The starting design was a 122-residue nanobody modelled against a YjgF-like protein.

Target sequence: MVQSNTIISTTEAPSAIGPYSQAIKTGHGLIFISGCIPLDPITMKVVGSNGDVAAQTAQCLANLKSVLAASGATVESVVKTTVFIKDMESFGTINEVYAKTFTDHKPARSCVEVSRLPKDVLVEIEAIATVV

Starting nanobody: QVQLQESGGGLVQAGGSLRLSCAVSGSISSIAGVGWYRQAPGKQREFVASIIREGAPKYRDSVKGRFTISRDNAKNTVYLQMNSLKPEDTAVYYCNAILDAGFSPSDDDGYWGQGTQVTVSS

The predicted pose of the binder on its target:
């Protein structure tokens, strides 16, 4: 049986710059959110391009929140995050910013260091959410 | 390498219209989109409008409804149609490449046109 999926699209988050959707919401209420990088949703320029990993993490999380809202979800709907980072020595700083969004509600998480991220950003965050 | 060249600027009375062009050449496949910016004397450069290959156009609030960005892929040209021009729209207008995901922010900063002057008289 083919489930009816909804393509999530919002102007409040960066437009897709390739063959992907900002998110897909399944007929069962699972929401798969594409990795958010720290692009300004209006200018499409990297926020914190001077290497400010805290500013980049904050923008990733802001973009994630916008996609969640467009999906009919909230931060509390998130059940899994995957945090891709350029440099593990930045983990503490990334965590401090991340904790401001995921305060009481803490999804399952993987964090991995990667060789390179799109637009040479320092952090990318993808998420899976569910709604009832 | 990507090269951008603006044209279509000029002197126009308030309420008038101009159409700016941004011709893009070189490694065209590297381009995800084009942004228009403007800079008035003594002010910081500010965003005006952008268009992404797959997305809806985006605009600065003060130009919404008056300016329209569009593209002609056959000519590799992006246009900024500016209607109902006001003296505060007076500036040098620049186009800037928005490069694909495999490029860095410093690569984006390296691909600006030389600018075209728009002067709106009262």
């Amino acid at each position: 049986m083919v489930q009816s999926n909804t393509i999530i699209s919002t102007t409040e988050a960066p437009s897709a710059i390739g063959p992907y959707s900002q998110a897909i919401k399944t007929g069962h209420g699972l929401i798969f959110i594409s990795g958010c990088i720290p692009l300004d949703p209006i200018t499409m320029k990297v926020v914190g391009s001077n290497g400010d990993v805290a500013a980049q993490t904050a923008q990733c999380l802001a973009n994630l929140k916008s996609v969640l809202a467009a999906s009919g979800a909230t931060v509390e709907s998130v059940v899994k995050t995957t945090v891709f980072i350029k440099d593990m020595e930045s983990f503490g700083t990334i965590n401090e910013v991340y904790a401001k969004t995921f305060t009481d509600h803490k999804p399952a998480r993987s964090c991995v260091e990667v060789s390179r991220l799109p637009k040479d950003v320092l952090v990318e965050i993808e998420a899976i959410a569910t709604v009832v | 390498q990507v090269q951008l060249q603006e044209s279509g600027g000029g002197l126009v009375q308030a309420g008038g219209s101009l159409r700016l062009s941004c011709a893009v050449s070189g490694s065209i496949s590297s381009i995800a989109g084009v942004g228009w910016y403007r800079q008035a004397p003594g002010k910081q450069r500010e965003f005006v409008a952008s268009i992404i290959r797959e997305g809806a156009p985006k605009y600065r609030d003060s130009v919404k409804g008056r300016f329209t960005i569009s593209r002609d892929n056959a000519k590799n040209t992006v246009y900024l149609q500016m209607n109902s021009l006001k003296p505060e729209d007076t500036a040098v207008y620049y186009c800037n490449a928005i490069l694909d995901a495999g490029f860095s922010p410093s690569d984006d900063d390296g691909y600006w046109g030389q600018g075209t002057q728009v002067t709106v008289s009262s």

All structures and outcomes described here were computed, and none was verified by experiment. Residues are numbered sequentially along each chain, not by an antibody scheme.

The nanobody sat mainly on target loops. Its framework residue F47, its CDR2 and the start of its CDR3 met target P41 to K45, the rest of CDR3 ran along target R116 to D120, and CDR1 reached target I17. Each step mutated the parent sequence, meaning the best nanobody up to that point.

The first step, D108→S, removed a CDR3 salt bridge to target K119. It was predicted to be damaging. The variant could not be placed reliably, so the charge pair may have helped anchor the loop.

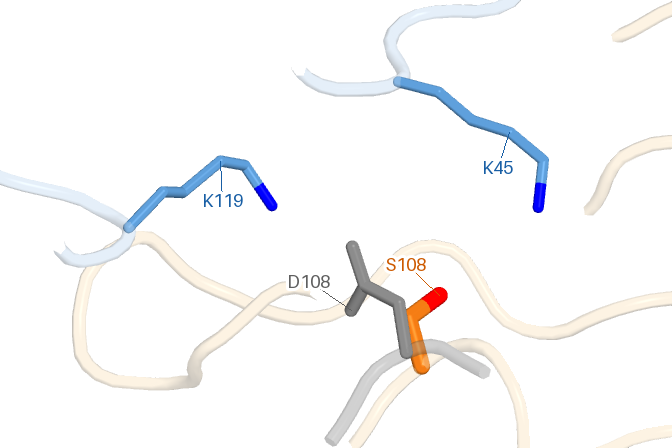
D108→S near target K45 and K119, with the old side chain gray, the new one orange and target residues blue. The close-ups each come from a single predicted structure, whose polar contacts are dashed; the text follows the consensus of the predictions, so the two can differ.

I52→R replaced a CDR2 side chain that lay against target M44. The calculation strongly disfavored it. No dependable pose emerged, perhaps because these surroundings could not accommodate a long, charged residue.

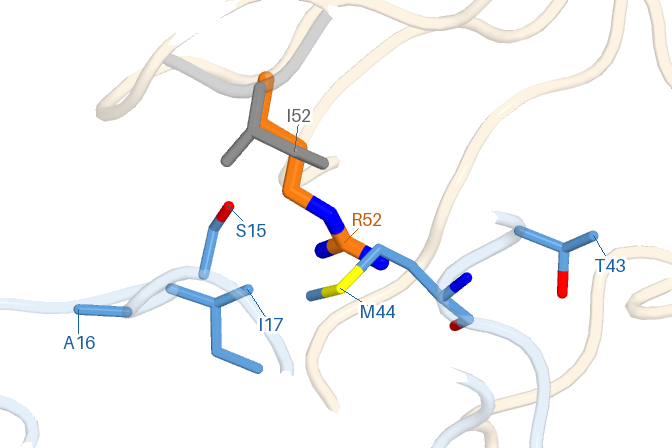
I52→R laid onto the parent's pose, near target S15, I17 and M44.

A32→V enlarged the CDR1 residue resting on target I17. Predicted binding improved, and the variant became the parent sequence. Valine kept the same partner, and its extra methyl groups probably fitted the hydrophobic isoleucine more closely.

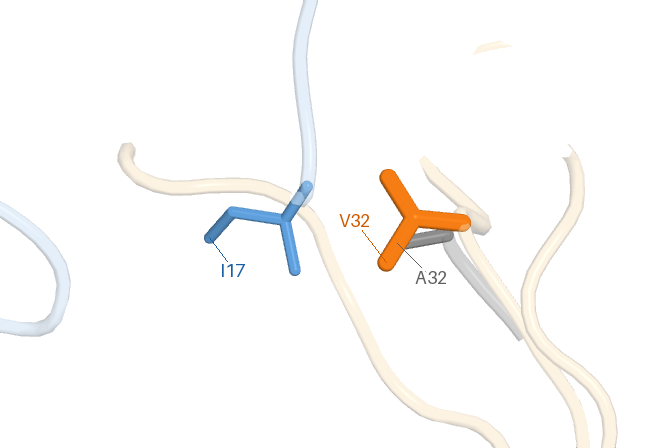
A32→V beside target I17.

A101→Y + G102→D + D108→S altered CDR3, where A101 contacted target P118 and the K119 backbone, the G102 backbone bonded to target R116, and D108 paired with target K119. The set was predicted to destabilize the complex greatly. It gave no reliable pose to interpret, although D108→S had already been unfavorable alone.

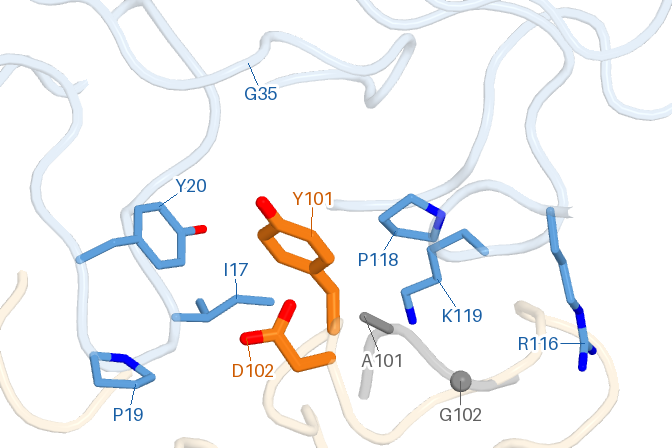
A101→Y and G102→D near target R116, P118 and K119.

A101→Y was next made alone, at the same contact with target P118 and K119. It was predicted to be tolerated, but was not kept. Tyrosine preserved those contacts, reached target I17, Y20 and I37, and hydrogen-bonded to Y20; why this brought no gain was unclear. The preceding loss therefore probably required at least one of the other mutations.

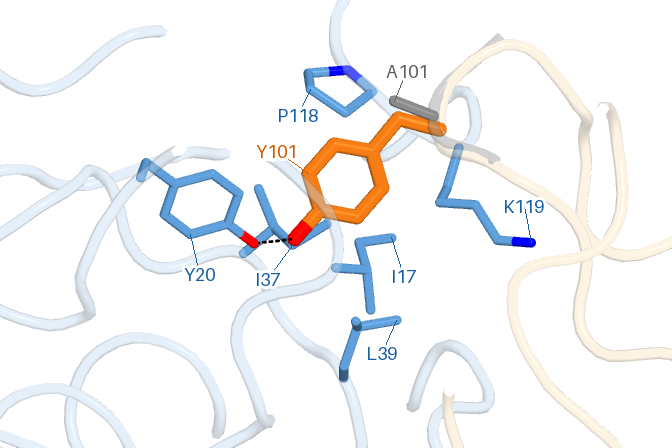
A101→Y among target I17, Y20, I37 and P118.

In K58→N + S104→R + P105→S, the original lysine touched target T11 and I42 and bonded to the P41 backbone, the serine met target D120, and the proline lay on target V46 and S49. Predicted binding was reduced. R104 formed a salt bridge with target D120, but N58 retained only target I42, and S105 traded target S49 for a backbone bond to K119. Lost contacts or a looser loop may have outweighed the new charge pair.

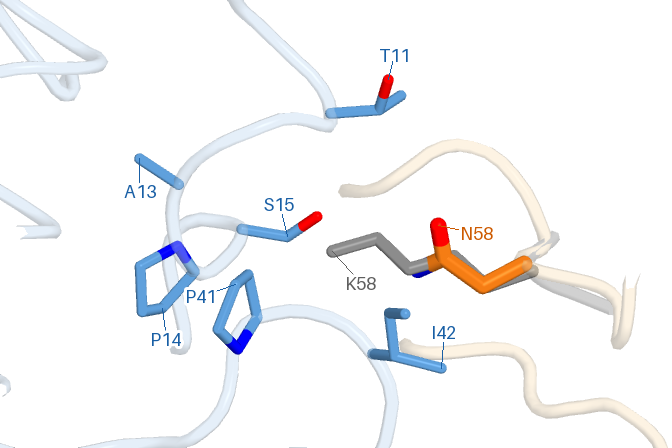
K58→N near target T11, P41 and I42.

F103→Q changed a CDR3 residue that only grazed target K119. The calculation disfavored it. Glutamine was equally peripheral, while binder F47 lost target T43 and binder D108 gained target K45, suggesting an indirect effect on how the nanobody sat.

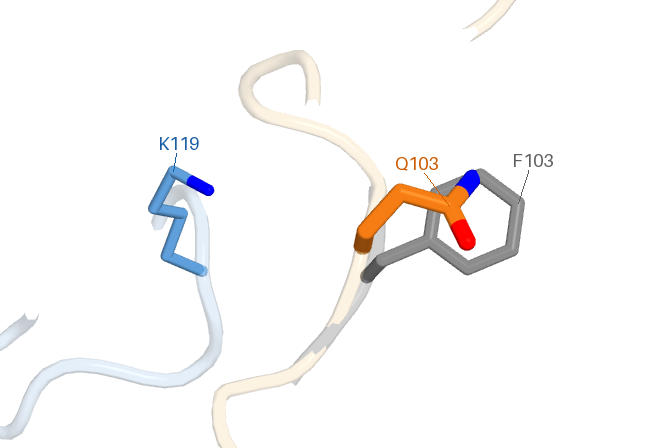
F103→Q beside target K119.

I52→R was then made in the V32 background, where isoleucine contacted target S15 and M44. It was predicted to be severely damaging. Again no pose could be trusted, consistent with arginine fitting poorly among these neighbors.

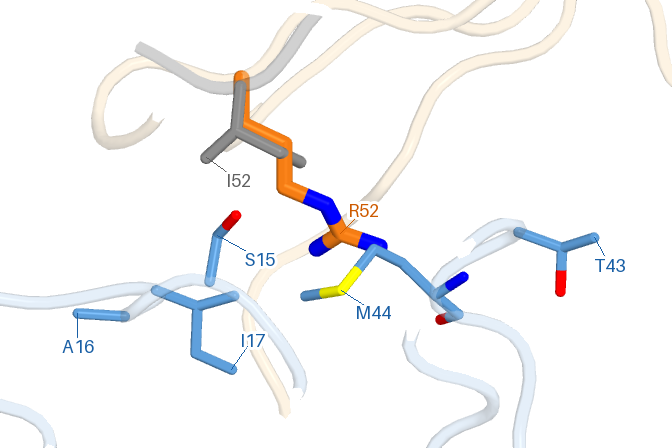
I52→R superimposed on the parent's pose, near target S15, T43 and M44.

K58→S shortened the CDR2 lysine that touched target T11 and I42 and bonded to the P41 backbone. Predicted binding was essentially unchanged, and the parent sequence stood. Serine kept only target I42, implying that the lysine's other contacts gave little net benefit.

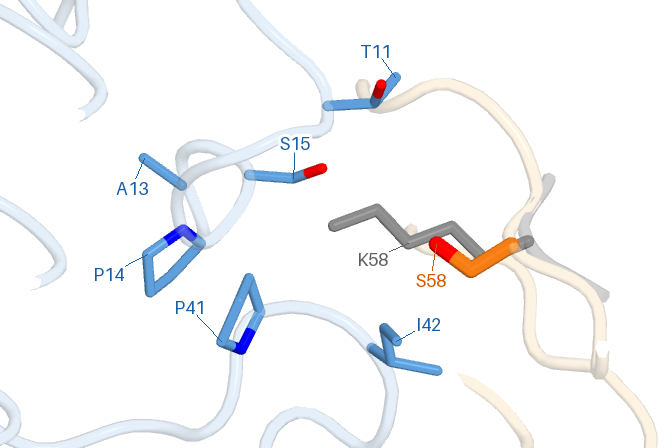
K58→S near target T11, P41 and I42.

F103→W enlarged the ring at the fringe of target K119. This was predicted to destabilize the complex. Tryptophan merely brushed target K119 and D120, and binder K58 lost target I42. With both a polar and a larger replacement disfavored, phenylalanine may have served to shape CDR3.

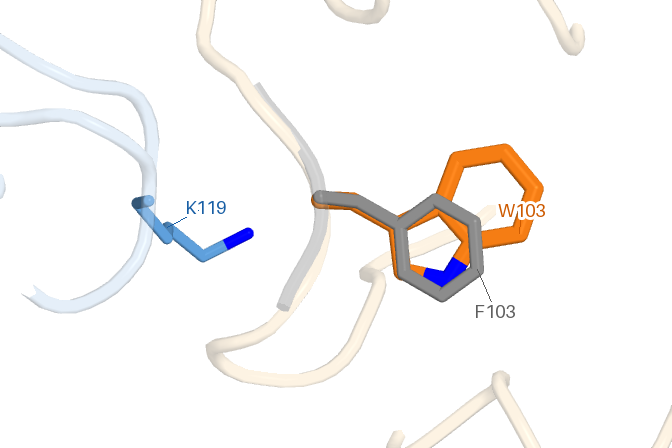
F103→W beside target K119.

G33→L + I52→R + D100→G spanned all three CDRs. G33 had no consistent target contact, I52 lay against target S15 and M44, and D100 skimmed target K119. The combination was predicted to be highly advantageous and became the parent sequence.

The nanobody shifted. L33 settled on target T43 and M44, while R52 hydrogen-bonded to the backbone of target T11, A13 and P41, a role that suits arginine's multiple donors. Binder K58 exchanged its bond to target P41 for one to T11 and a salt bridge with E12, and binder A101 moved from target P118 and K119 to I17. Leucine may have taken over the packing on M44 and so made arginine useful, but neither G33→L nor D100→G was tested alone.

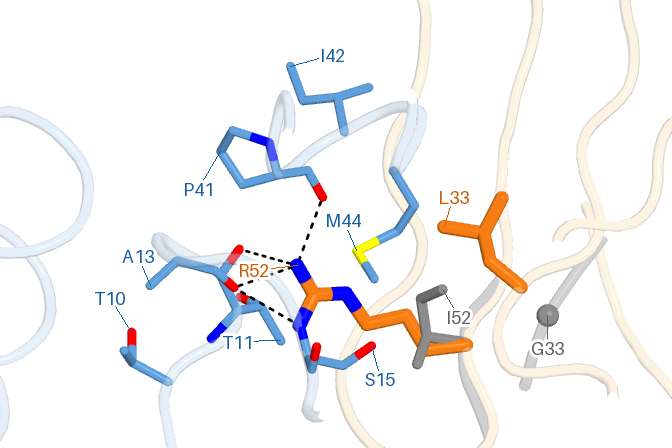
I52→R and G33→L near target T11, A13, P41 and M44, with the old binder laid onto the new pose.

K58→F + A101→Y + G102→D replaced the lysine contacting target T11, E12 and I42, the alanine packed and backbone-bonded to target I17, and a glycine just within reach of I17. The calculation was indifferent, and the set was not adopted. F58 kept target I42, binder A56 gained target T11, and the two larger CDR3 side chains found no new partners.

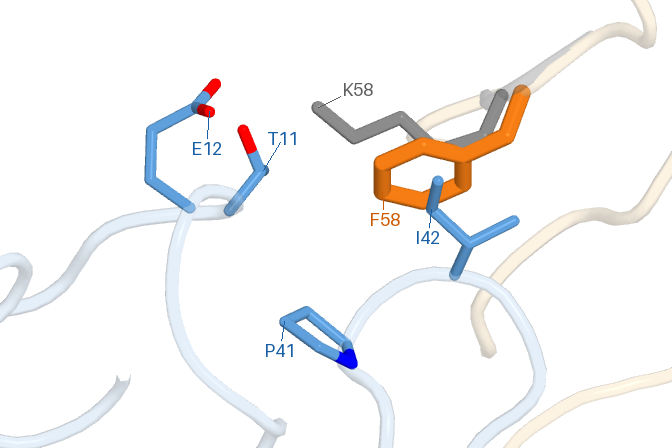
K58→F near target T11, E12 and I42.

In S30→R + A101→Y + D108→S, the serine had no stable target contact, the alanine held target I17, and the aspartate now only grazed target K119. Predicted binding was reduced. R30 found no partner, S108 met target V46, Y101 largely withdrew from target I17, and binder P105 lost a backbone bond to target K119. A loosened CDR3 was the likely cause, though no single mutation could be blamed.

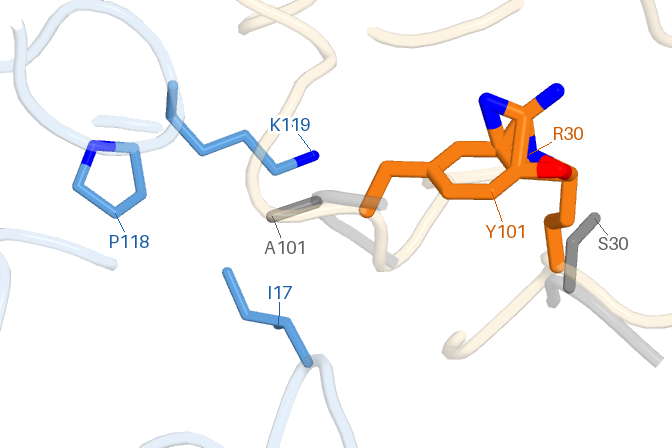
A101→Y and S30→R, with target I17, P118 and K119.

S104→R replaced a CDR3 residue that made a backbone hydrogen bond with target K119. It was predicted to destabilize the complex severely. Arginine scarcely reached target D120, and although binder R52 gained a bond to target S15, binder A101 lost its packing on target I17 and binder P105 its bond to target K119. The bulky side chain probably displaced the loop in this pose.

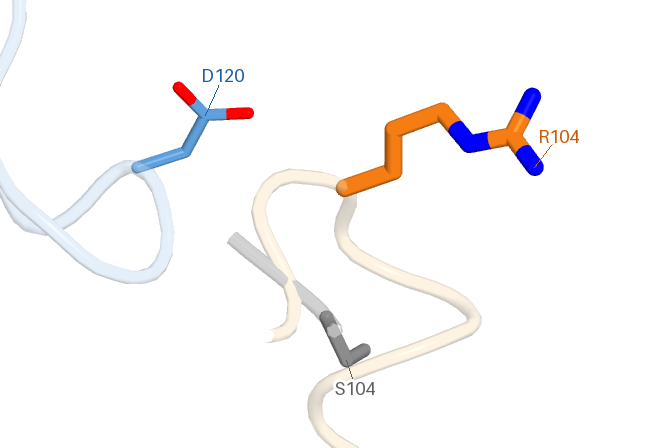
S104→R near target D120, with the old binder laid onto the new pose.

K58→F was next made alone, replacing the lysine that bonded to target T11 and E12 and lay on I42. The calculation favored it, and it was carried forward. The ring rested on target I42, and binder R52 added contact with target P14. Hydrophobic packing was apparently worth more here than polar bonds that compete with water. By comparison, A101→Y + G102→D seemed to have cancelled this benefit earlier.

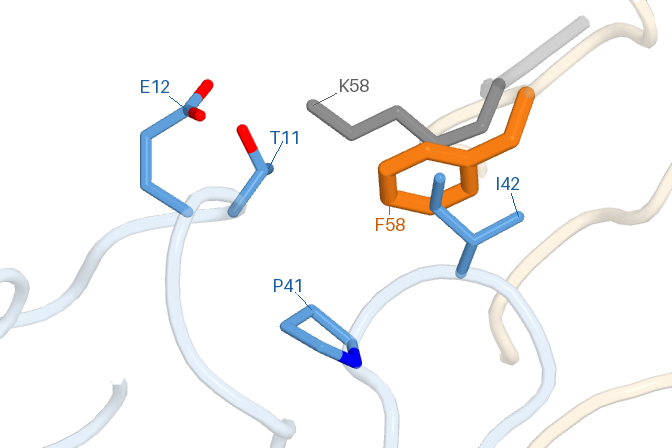
K58→F beside target T11, E12, P41 and I42.

A56→G removed a CDR2 methyl group that sat against target T11. The mutation was predicted to be damaging. Glycine hardly reached the threonine, and both lost packing and added flexibility may have contributed.

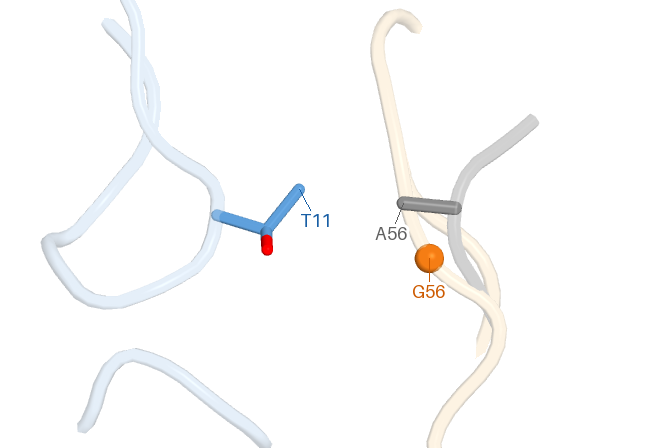
A56→G beside target T11.

D107→Q neutralized a CDR3 residue in marginal contact with target S49 and D120. Predicted binding was about unchanged, so the parent sequence was retained. Q107 lay against target V46 and S49 and made backbone-mediated hydrogen bonds with S49, K119 and D120. These added contacts did not explain the neutral result.

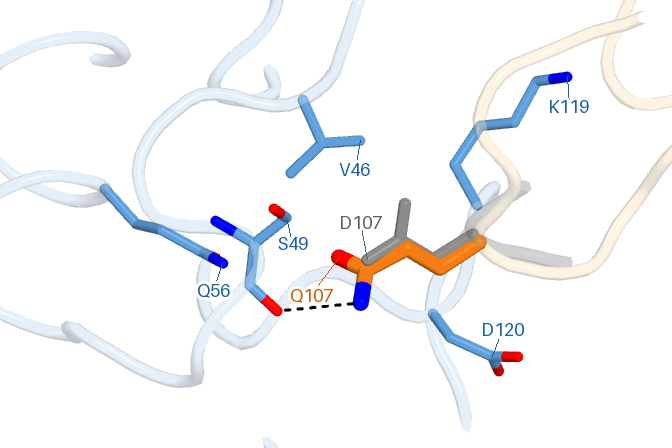
D107→Q among target V46, S49, K119 and D120.

R52→Y replaced the arginine bonded to the backbone of target T11, A13 and P41. Predicted binding was sharply reduced. Tyrosine touched target T11, S15 and M44 but kept only the bond to P41, while binder I98 lost target K45 and binder L99 its bond to target K119. A single hydroxyl presumably could not bridge two target loops as the guanidinium group had.

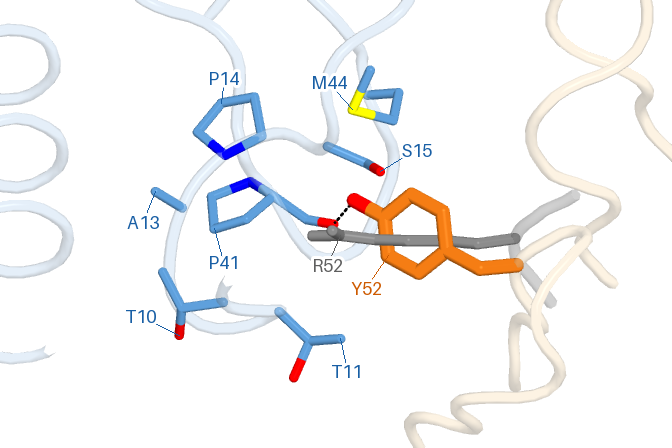
R52→Y among target T11, A13, S15, P41 and M44.

The best design overall carried A32→V + G33→L + I52→R + K58→F + D100→G. The calculation strongly favored it over the start and modelled its interface with confidence.

Final nanobody: QVQLQESGGGLVQAGGSLRLSCAVSGSISSIVLVGWYRQAPGKQREFVASIRREGAPFYRDSVKGRFTISRDNAKNTVYLQMNSLKPEDTAVYYCNAILGAGFSPSDDDGYWGQGTQVTVSS

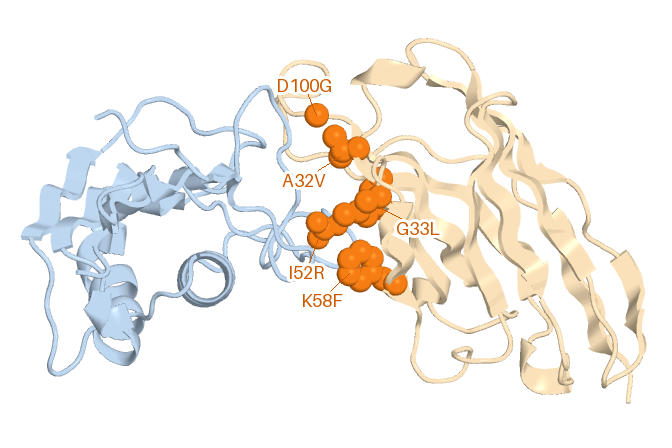
The final complex, with the target pale blue, the binder pale orange and side chains that differ from the start as orange spheres.

Overall, the predictions favored hydrophobic binder side chains on the target's loops: V32 and A101 on target I17, L33 and I98 on target M44, F47 and F58 on target I42, and A56 on target T11. They favored arginine at binder position 52 to link the backbones of two target loops, but only in designs that also carried L33 and G100. Polar contacts completed the site, with binder N96 and D109 engaging target K45, and binder S50 and L99 making backbone-mediated bonds to target I42 and K119, respectively.

The predictions argued against tyrosine at binder position 52, glycine at 56, glutamine or tryptophan at 103, arginine at 104 and, at least in the starting pose, serine at 108. Extra contacts from positions 101 and 107 brought no predicted gain, so a larger interface was not in itself a better one.